Side-chain changes in a minibinder for a Faecalicoccus protein

A lone tyrosine stands among leucines and isoleucines at a mostly helical site on the target, a putative transcriptional regulator from Faecalicoccus.

Target sequence: MIPTQQLLELLKGSASLPEILQQIPDLDFPGYLQSLMELHDLKKNEIIAKTNIQRNYAYQIFDGSKHPGRDKVLQIAIAMRLDLHQTNNLLALSNNGSLYAKVKEDAILIYAIHHHYDLMKTNELLDAHGLKILD

Starting minibinder, 79 residues: SNMSKAEKAAKEAFKENIVIYLQYNGVIKEKAKKLGLEKETKRKLQIAAVLLLDMDYEKMEKLAQEILREAEEIERRNQ

This is the structural model for those sequences.
């Protein structure tokens, strides 16, 4: 089976992460979360307990009935101990902007992610730099 | 931009493996539809897509091959 010429032209160019993710069939935000949980043997309740997200709302994020903003997605990524690449995939699949090292807040988040800080330590670092915490 | 040789190679490998994944996805879904295995197959393909995004191309392709092989076995037994 040969991919379409349109797909090949998109991949040759400077397609953005959201554009690339659109080409991967059956991959959406709740599906990506569920697949990561299965691959890493993570339990949904244990992830949610490590966030500051209201419990019922968090379950609705995981089942796809609620569409989270950036701060909520970042809390989930940190609770799951995702790397930067996985975190940016999760942000893109929820229609949020990727982490970009030239933005002060994002640079701090990238640092926290690389060092596997939990949410409490991440928020302490943000607050120490005068930035809004993830809540 | 001034990408390093390693970055350029990694980008090309990712592009190649997206194509490989999409080829498997198409063939597997066609067989799954004929066999009534759409839901289970969709779940397995989602895992393969995650492996692709994590750049674990060896595991991605191994899983895709396993999914296809299993579908082909079921198809043969139904004949």
């Amino acid at each position: 089976m040969i991919p379409t010429q349109q797909l090949l032209e998109l991949l040759k160019g400077s397609a953005s992460l959201p554009e690339i993710l659109q080409q991967i069939p059956d991959l959406d935000f709740p599906g990506y979360l569920q697949s990561l949980m299965e691959l890493h043997d993570l339990k949904k309740n244990e992830i949610i307990a490590k966030t500051n997200i209201q419990r019922n709302y968090a379950y609705q994020i995981f089942d796809g009935s609620k569409h989270p903003g950036r701060d909520k997605v970042l809390q989930i990524a940190i609770a799951m101990r995702l790397d930067l690449h996985q975190t940016n995939n999760l942000l893109a699949l929820s229609n949020n902007g990727s982490l970009y090292a030239k933005v002060k807040e994002d640079a701090i988040l990238i640092y926290a992610i690389h060092h596997h800080y939990d949410l409490m330590k991440t928020n302490e670092l943000l607050d120490a730099h005068g930035l809004k915490i993830l809540d | 931009s001034n990408m390093s040789k390693a970055e350029k190679a990694a980008k090309e490998a990712f592009k190649e493996n997206i194509v490989i994944y999409l080829q498997y996805n198409g063939v597997i879904k066609e067989k799954a539809k004929k066999l009534g295995l759409e839901k289970e197959t969709k779940r397995k393909l989602q895992i393969a897509a995650v492996l692709l995004l994590d750049m674990d191309y060896e595991k991605m392709e191994k899983l895709a091959q396993e999914i296809l092989r299993e579908a082909e076995e079921i198809e043969r037994r139904n004949q």

All structures and effects on binding described here are computed, not measured. Each variant is made from, and compared with, the best design so far, called the baseline. Changes are always in the binder.

What does Ile18Leu, in the first helix, do for a starting design whose contacts cannot be reliably modelled? Predicted binding is improved, and the variant becomes the baseline. Leu18 rests against target Leu11. The two side chains are the same size, so the gain probably comes from shape or from leucine's greater ease in a helix.

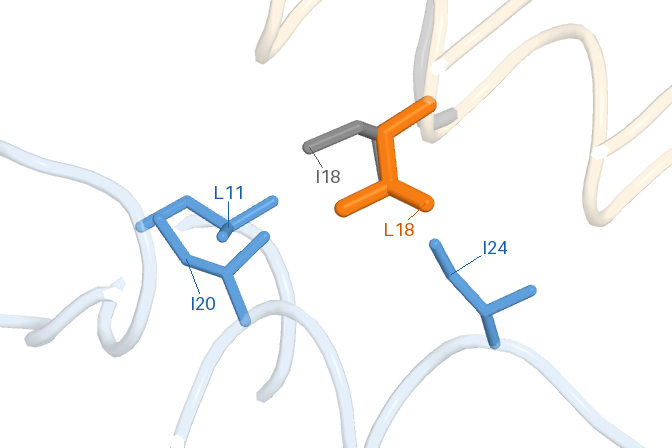
Ile18Leu is shown near target Leu11, Ile20 and Ile24, with the old side chain gray, the new one orange and target residues blue. Only one of the repeated predictions is pictured each time, with dashes for its possible hydrogen bonds; a bond that most other predictions lack is treated as absent in the text.

In the second helix, Lys42 lies against target Asp26, while Leu53 touches target Leu21, Ile24 and Tyr32 and hydrogen-bonds through its backbone to target His85. How do Lys42Arg and Leu53Ser fare together? Predicted affinity falls steeply, and the baseline stays. No reliable complex emerges. Putting a small polar serine against hydrophobic residues is a plausible cause, though the arginine may contribute.

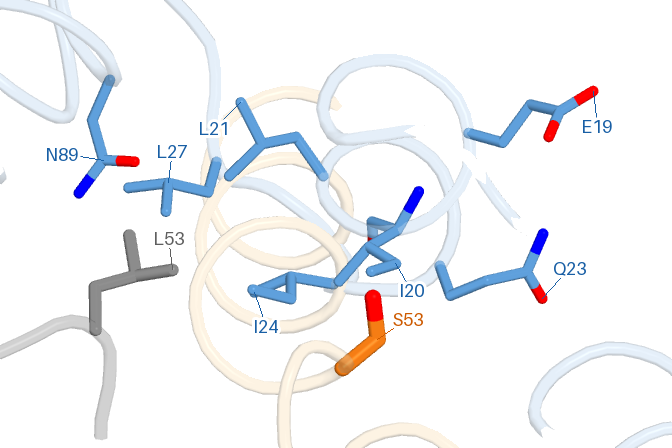
Leu53Ser is overlaid on the earlier pose, near target Leu21, Ile24, Leu27 and Asn89.

What if Leu53Ala shortens that same leucine, while Val19Ala trims a first-helix residue touching target Pro3 and Leu8? This variant ranks higher, and both changes are carried forward. Ala19 has no lasting target contact, and the Ala53 backbone hydrogen-bonds to target His85 and Asn89. The first helix finds different partners: Phe14, Leu18 and Tyr21 meet target Ile24, Gln23 and Pro25, respectively, while Lys15 and Leu18 give up their contacts around target Leu11 and Lys12. Less bulk may let the helix settle differently.

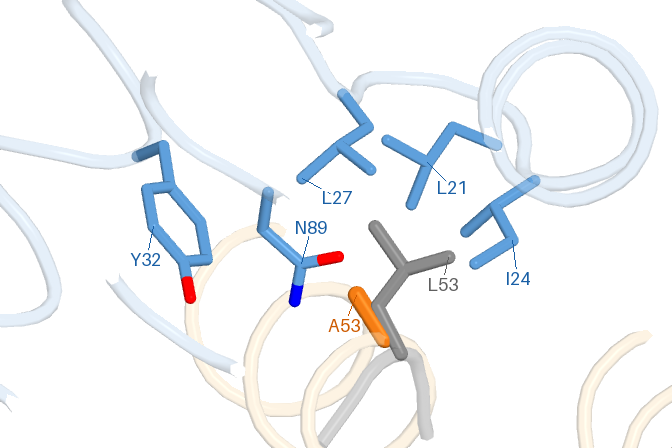
Leu53Ala is shown near target Leu21, Ile24, Tyr32 and Asn89, with the old binder overlaid on the new pose.

Ala19 makes no steady contact with the target, so what follows from Ala19Val alone? The variant is expected to be a far weaker binder, and alanine stays. With valine restored, the binder cannot be placed with any certainty. This isolates position 19 and suggests that a bulkier, branched residue hinders the new arrangement of the first helix.

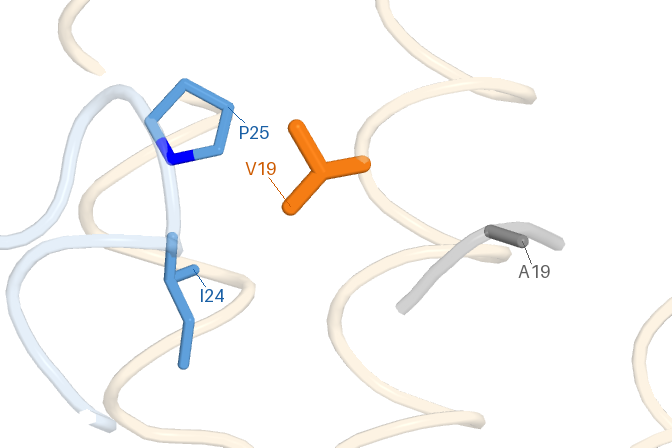
Ala19Val is overlaid on the earlier pose, beside target Ile24 and Pro25.

Ala10, in the first helix, touches target Leu7, and Val50, in the second, nestles against target Tyr32, Ser35 and Leu36. What comes of Ala10Leu with Val50His? The pair scores far below the baseline and is dropped. Its binding geometry is uncertain. Histidine may be too large and polar for the valine's niche, but crowding by Leu10 is also possible.

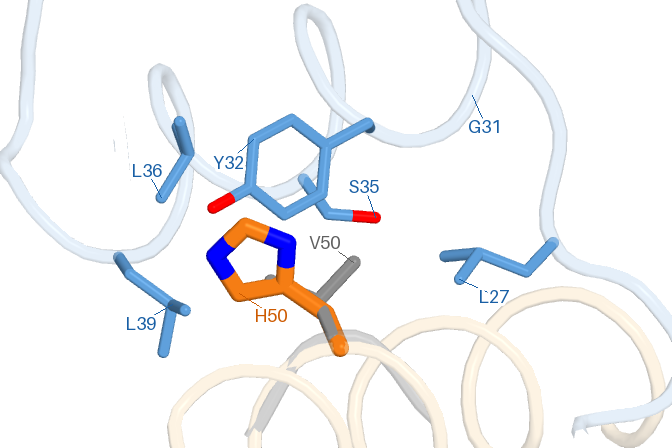
Val50His is overlaid on the earlier pose, among target Tyr32, Ser35, Leu36 and Leu39.

How does Val50Ile do at that niche when paired with Gln46Tyr, which replaces a residue one turn away that only grazes target Asp26 and Ser35? Predicted binding is greatly reduced, and neither change is kept. There is no dependable model of the contacts. Both changes add bulk to one face of the second helix, which could hold it away from the target.

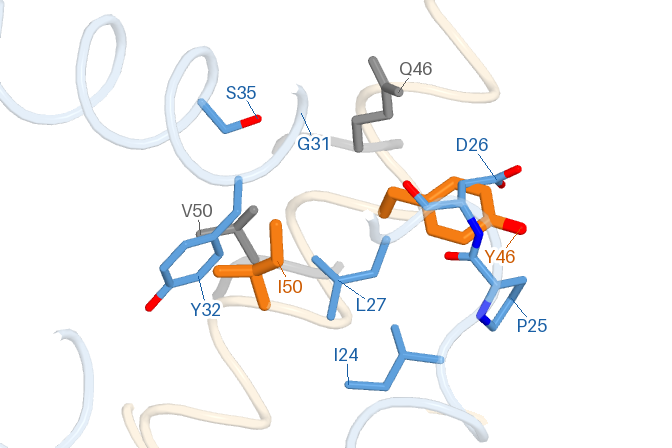
Val50Ile and Gln46Tyr are overlaid on the earlier pose, near target Asp26, Leu27, Tyr32 and Ser35.

Ile47, within the second helix, leans on target Leu39. What is the effect of Ile47Pro? The variant ranks far lower, so Ile47 remains. No convincing bound arrangement appears. Proline lacks the backbone amide hydrogen that a helix needs, so it probably distorts this segment as well as removing a hydrophobic contact.

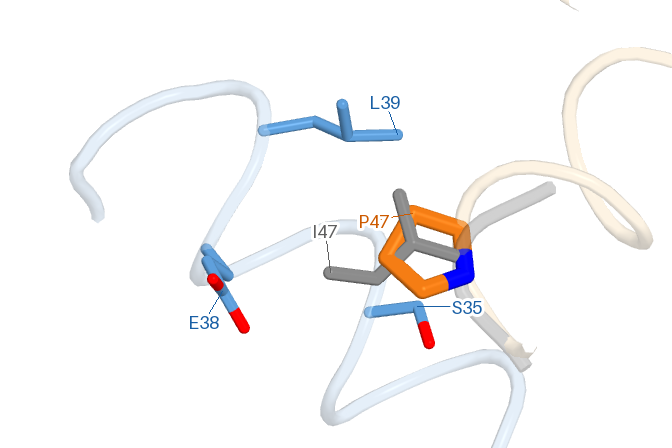
Ile47Pro is overlaid on the earlier pose, beside target Ser35, Glu38 and Leu39.

What happens when Gln46Gly and Val50Ala shrink both the glutamine skimming target Asp26 and Ser35 and the valine against target Tyr32, Ser35 and Leu36? Predicted affinity falls sharply, and the baseline holds. The binder's position is again unresolved. Alanine may leave the valine's niche underfilled, although this pair alone cannot separate the two effects.

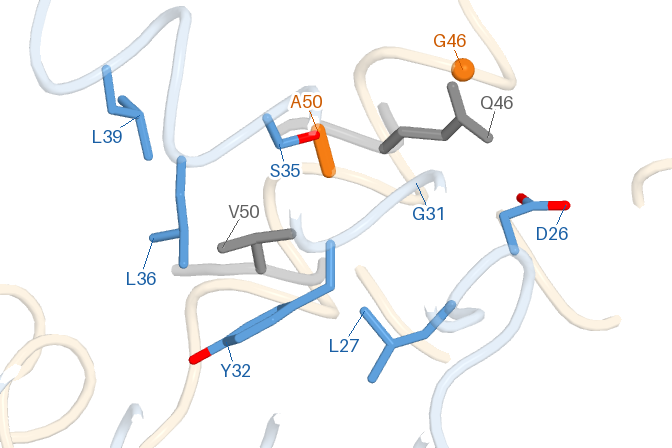
Val50Ala and Gln46Gly are overlaid on the earlier pose, near target Asp26, Tyr32, Ser35 and Leu36.

Leu18 now touches target Gln23, and Leu52, in the second helix, touches target Ile24. Where does a variant with Leu18Phe and Leu52Pro rank? It ranks much lower and is set aside. No trustworthy complex is modelled. A helix disrupted by proline is the likeliest explanation, and the effect of the larger ring at position 18 remains unknown.

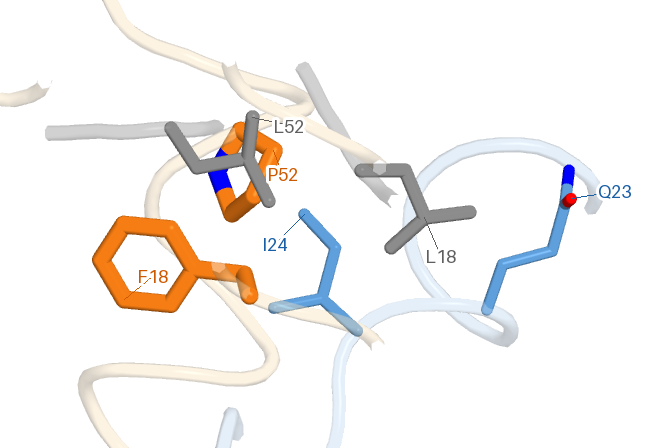
Leu18Phe and Leu52Pro are overlaid on the earlier pose, beside target Gln23 and Ile24.

Gln46 still brushes target Asp26 and Ser35, and Ala53 reaches target His85 and Asn89 through its backbone. What do Gln46Gly and Ala53Leu do together? Predicted affinity rises, making this the new baseline. The Gly46 backbone hydrogen-bonds to target Ser35, while Leu53 covers target Leu21 and Ile24 and keeps the bond to His85. Binder Arg43 and Val50 gain contacts with target Glu38 and Leu39, respectively, while Phe14 and Leu52 leave target Ile24 and Tyr21 leaves target Pro25. Glycine may allow a closer approach while leucine buries hydrophobic surface, but neither earns sole credit. Since glycine is tolerated here, Val50Ala looks more responsible for the earlier loss.

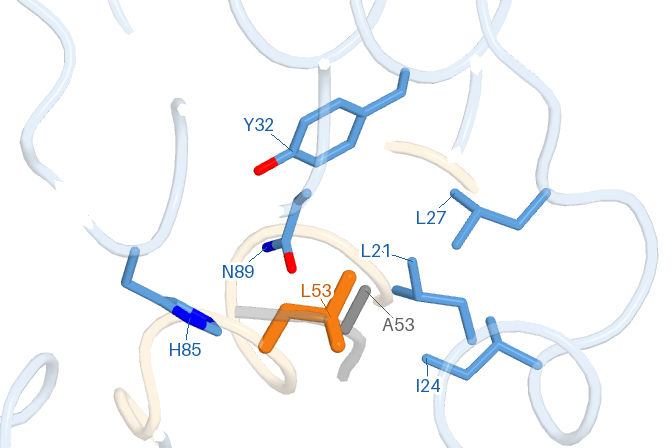
Ala53Leu is shown among target Leu21, Ile24, Tyr32, His85 and Asn89.

Phe14, in the first helix, sits against target Ile20. How does Phe14Leu compare? Predicted binding is essentially unchanged, and Phe14 is retained. Leucine touches the same target residue, and the binder shifts so that its Lys15 contacts target Leu11 and hydrogen-bonds to that residue's backbone. Either hydrophobic side chain seems adequate here.

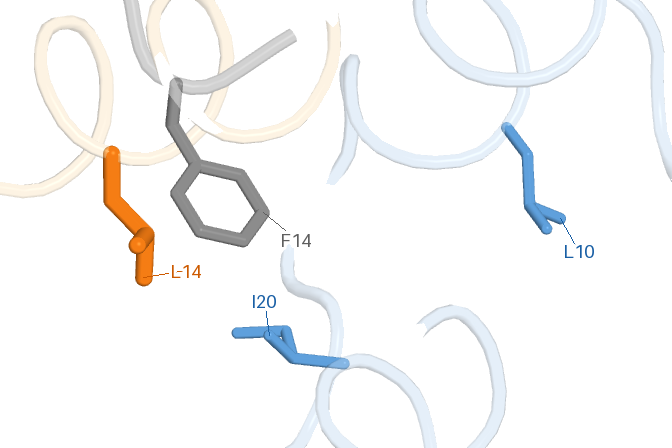
Phe14Leu is shown beside target Leu10 and Ile20.

With Leu18 against target Gln23 and Ile47 against target Ser35, Glu38 and Leu39, what results from Leu18Ile plus Ile47Lys? The variant is expected to be a much weaker binder and is not kept. Lys47 touches target Glu38 and Leu39 and forms a salt bridge with the glutamate. However, the binder moves, Ile18 only skims target Leu7, Leu11 and Ile20, and Asn25 loses target Pro25. The new charge pair apparently cannot offset poorer packing. Isoleucine at position 18 also ranks below leucine in the starting design, so the lysine need not be the main cause.

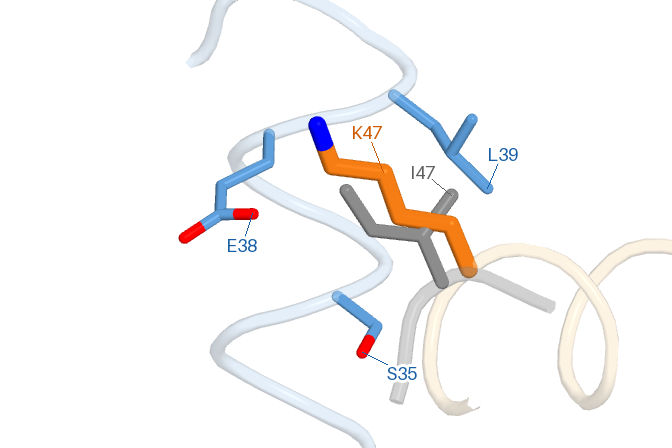
Ile47Lys is shown beside target Ser35, Glu38 and Leu39.

Leu22, in the first helix, rests on Pro25 in a target loop. What does Leu22Met bring? It scores about level with the baseline, which keeps leucine. Methionine holds the same contact, though binder Ile47 loses target Leu39. A flexible nonpolar side chain of similar size probably covers the proline equally well.

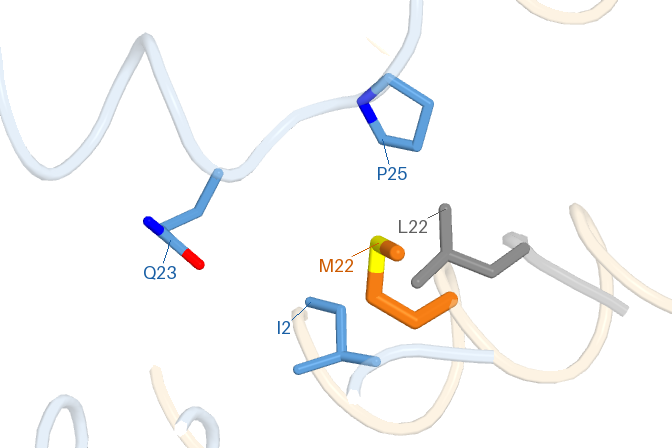
Leu22Met is shown near target Ile2, Gln23 and Pro25.

Lys11, in the first helix, touches target Leu10 and hydrogen-bonds to target Ser14, while Leu53 covers target Leu21 and Ile24. How does Lys11Glu with Leu53Ala turn out? Predicted binding is reduced, and the baseline stands. Glu11 has only a glancing contact with target Leu11, and Ala53 offers just backbone bonds to target His85 and Asn89. Binder Tyr21, Leu52 and Asp54 gain contacts, but Arg43 no longer lies against target Glu38, nor Val50 against target Leu39. Losing either the lysine's interactions or the leucine's packing could explain the decline.

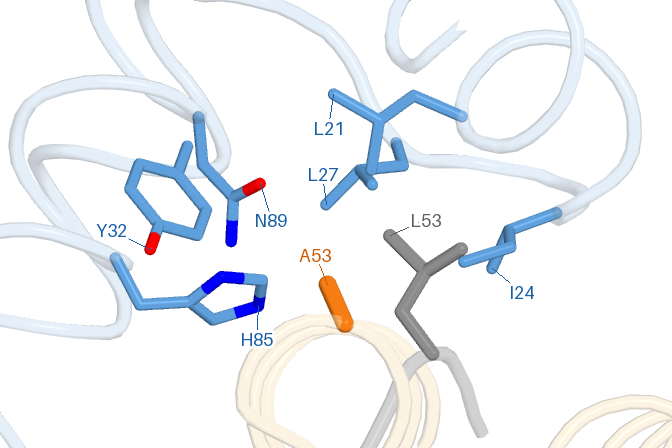
Leu53Ala is shown among target Leu21, Ile24, Tyr32, His85 and Asn89.

And if Leu53Ala comes with Asn25Ser, at a first-helix residue touching target Pro25? This variant scores below the baseline and is also dropped. Ser25 has no steady partner, and Ala53 again makes only its backbone bonds. The binder shifts, gaining contacts through Ala10, Lys11 and Phe14 while its Leu51 leaves target Leu39. The shared Leu53Ala suggests that leucine's packing matters in this baseline, though neither variant isolates it.

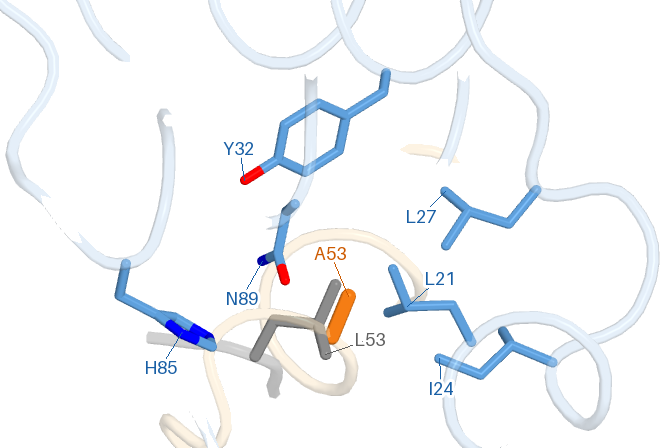
Leu53Ala is shown with target Leu21, Ile24, Leu27, Tyr32, His85 and Asn89.

Near opposite ends of the first helix, Ala6 has no lasting target contact and Lys29 forms a salt bridge with target Asp26. What is the effect of Ala6Leu with Lys29Met? Predicted affinity stays about the same, and neither change is adopted. Neither new side chain engages the target steadily. As the binder shifts, Lys15 meets target Leu11 and Leu22 meets target Leu7, while Leu18 loses target Gln23 and Leu53 loses its bond to target His85. The salt bridge seems dispensable, or else the new contacts compensate.

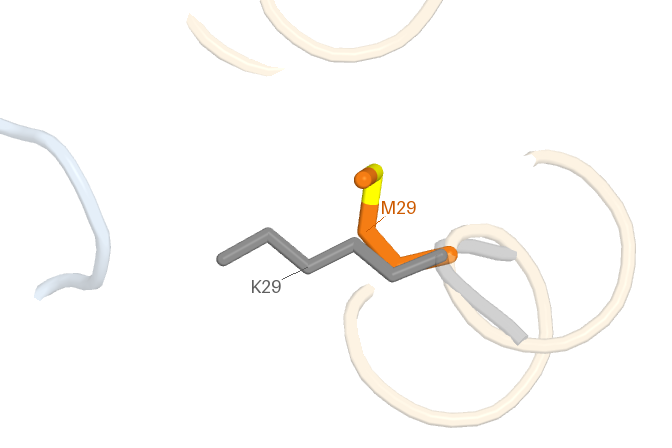
Lys29Met is shown with the old binder overlaid on the new pose and no target residue close enough to draw.

Asp54, at the end of the second helix, hydrogen-bonds to target Gln86. How does Asp54Glu fare? It ranks alongside the baseline, and Asp54 stays. In a shifted pose, the longer glutamate bonds to both target His40 and Gln86. The contacts do not explain why the added bond brings no predicted gain.

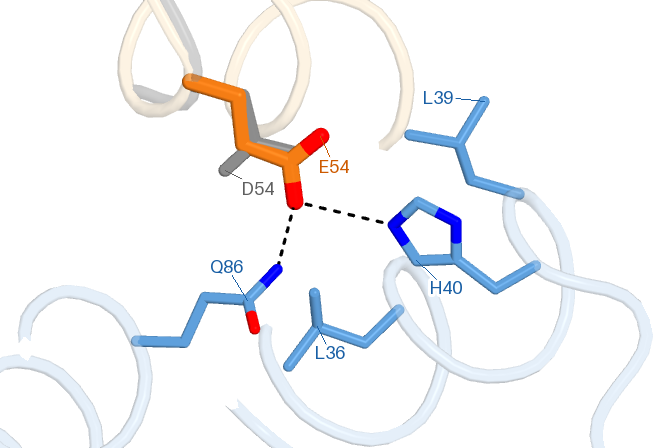
Asp54Glu is shown near target Leu36, Leu39, His40 and Gln86, with the old binder overlaid on the new pose.

The best design overall carries Ile18Leu, Val19Ala and Gln46Gly, with Leu53 as in the start. It ranks far above the starting design, and its interface is predicted with confidence.

Final sequence: SNMSKAEKAAKEAFKENLAIYLQYNGVIKEKAKKLGLEKETKRKLGIAAVLLLDMDYEKMEKLAQEILREAEEIERRNQ

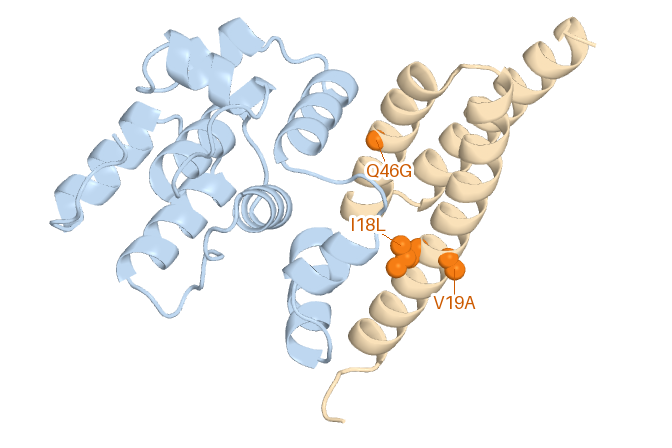
The whole final complex is shown with the target pale blue, the binder pale orange and side chains that differ from the start as orange spheres.

The predictions favor a binder whose second helix presents closely fitted hydrophobic side chains: Ile47 against target Ser35, Glu38 and Leu39, Val50 against target Tyr32, Ser35 and Leu39, and Leu53 against target Leu21 and Ile24. Glycine at position 46 fits beside target Ser35, while Arg43 and Asp54 supply polar links to target Glu38 and Gln86. Much of this evidence comes from paired changes. In the first helix, single changes support leucine at 18 and a small alanine at 19, while position 14 accepts phenylalanine or leucine and position 22 accepts leucine or methionine. Lys11 and Asn25 are reasonable to keep, though neither is tested alone.

The predictions argue against proline in the second helix, and every variant that replaces Val50, whether with a larger or a smaller residue, ranks far lower. An added salt bridge or hydrogen bond is no assurance of better predicted binding, which here appears to depend more on side-chain fit and intact helices.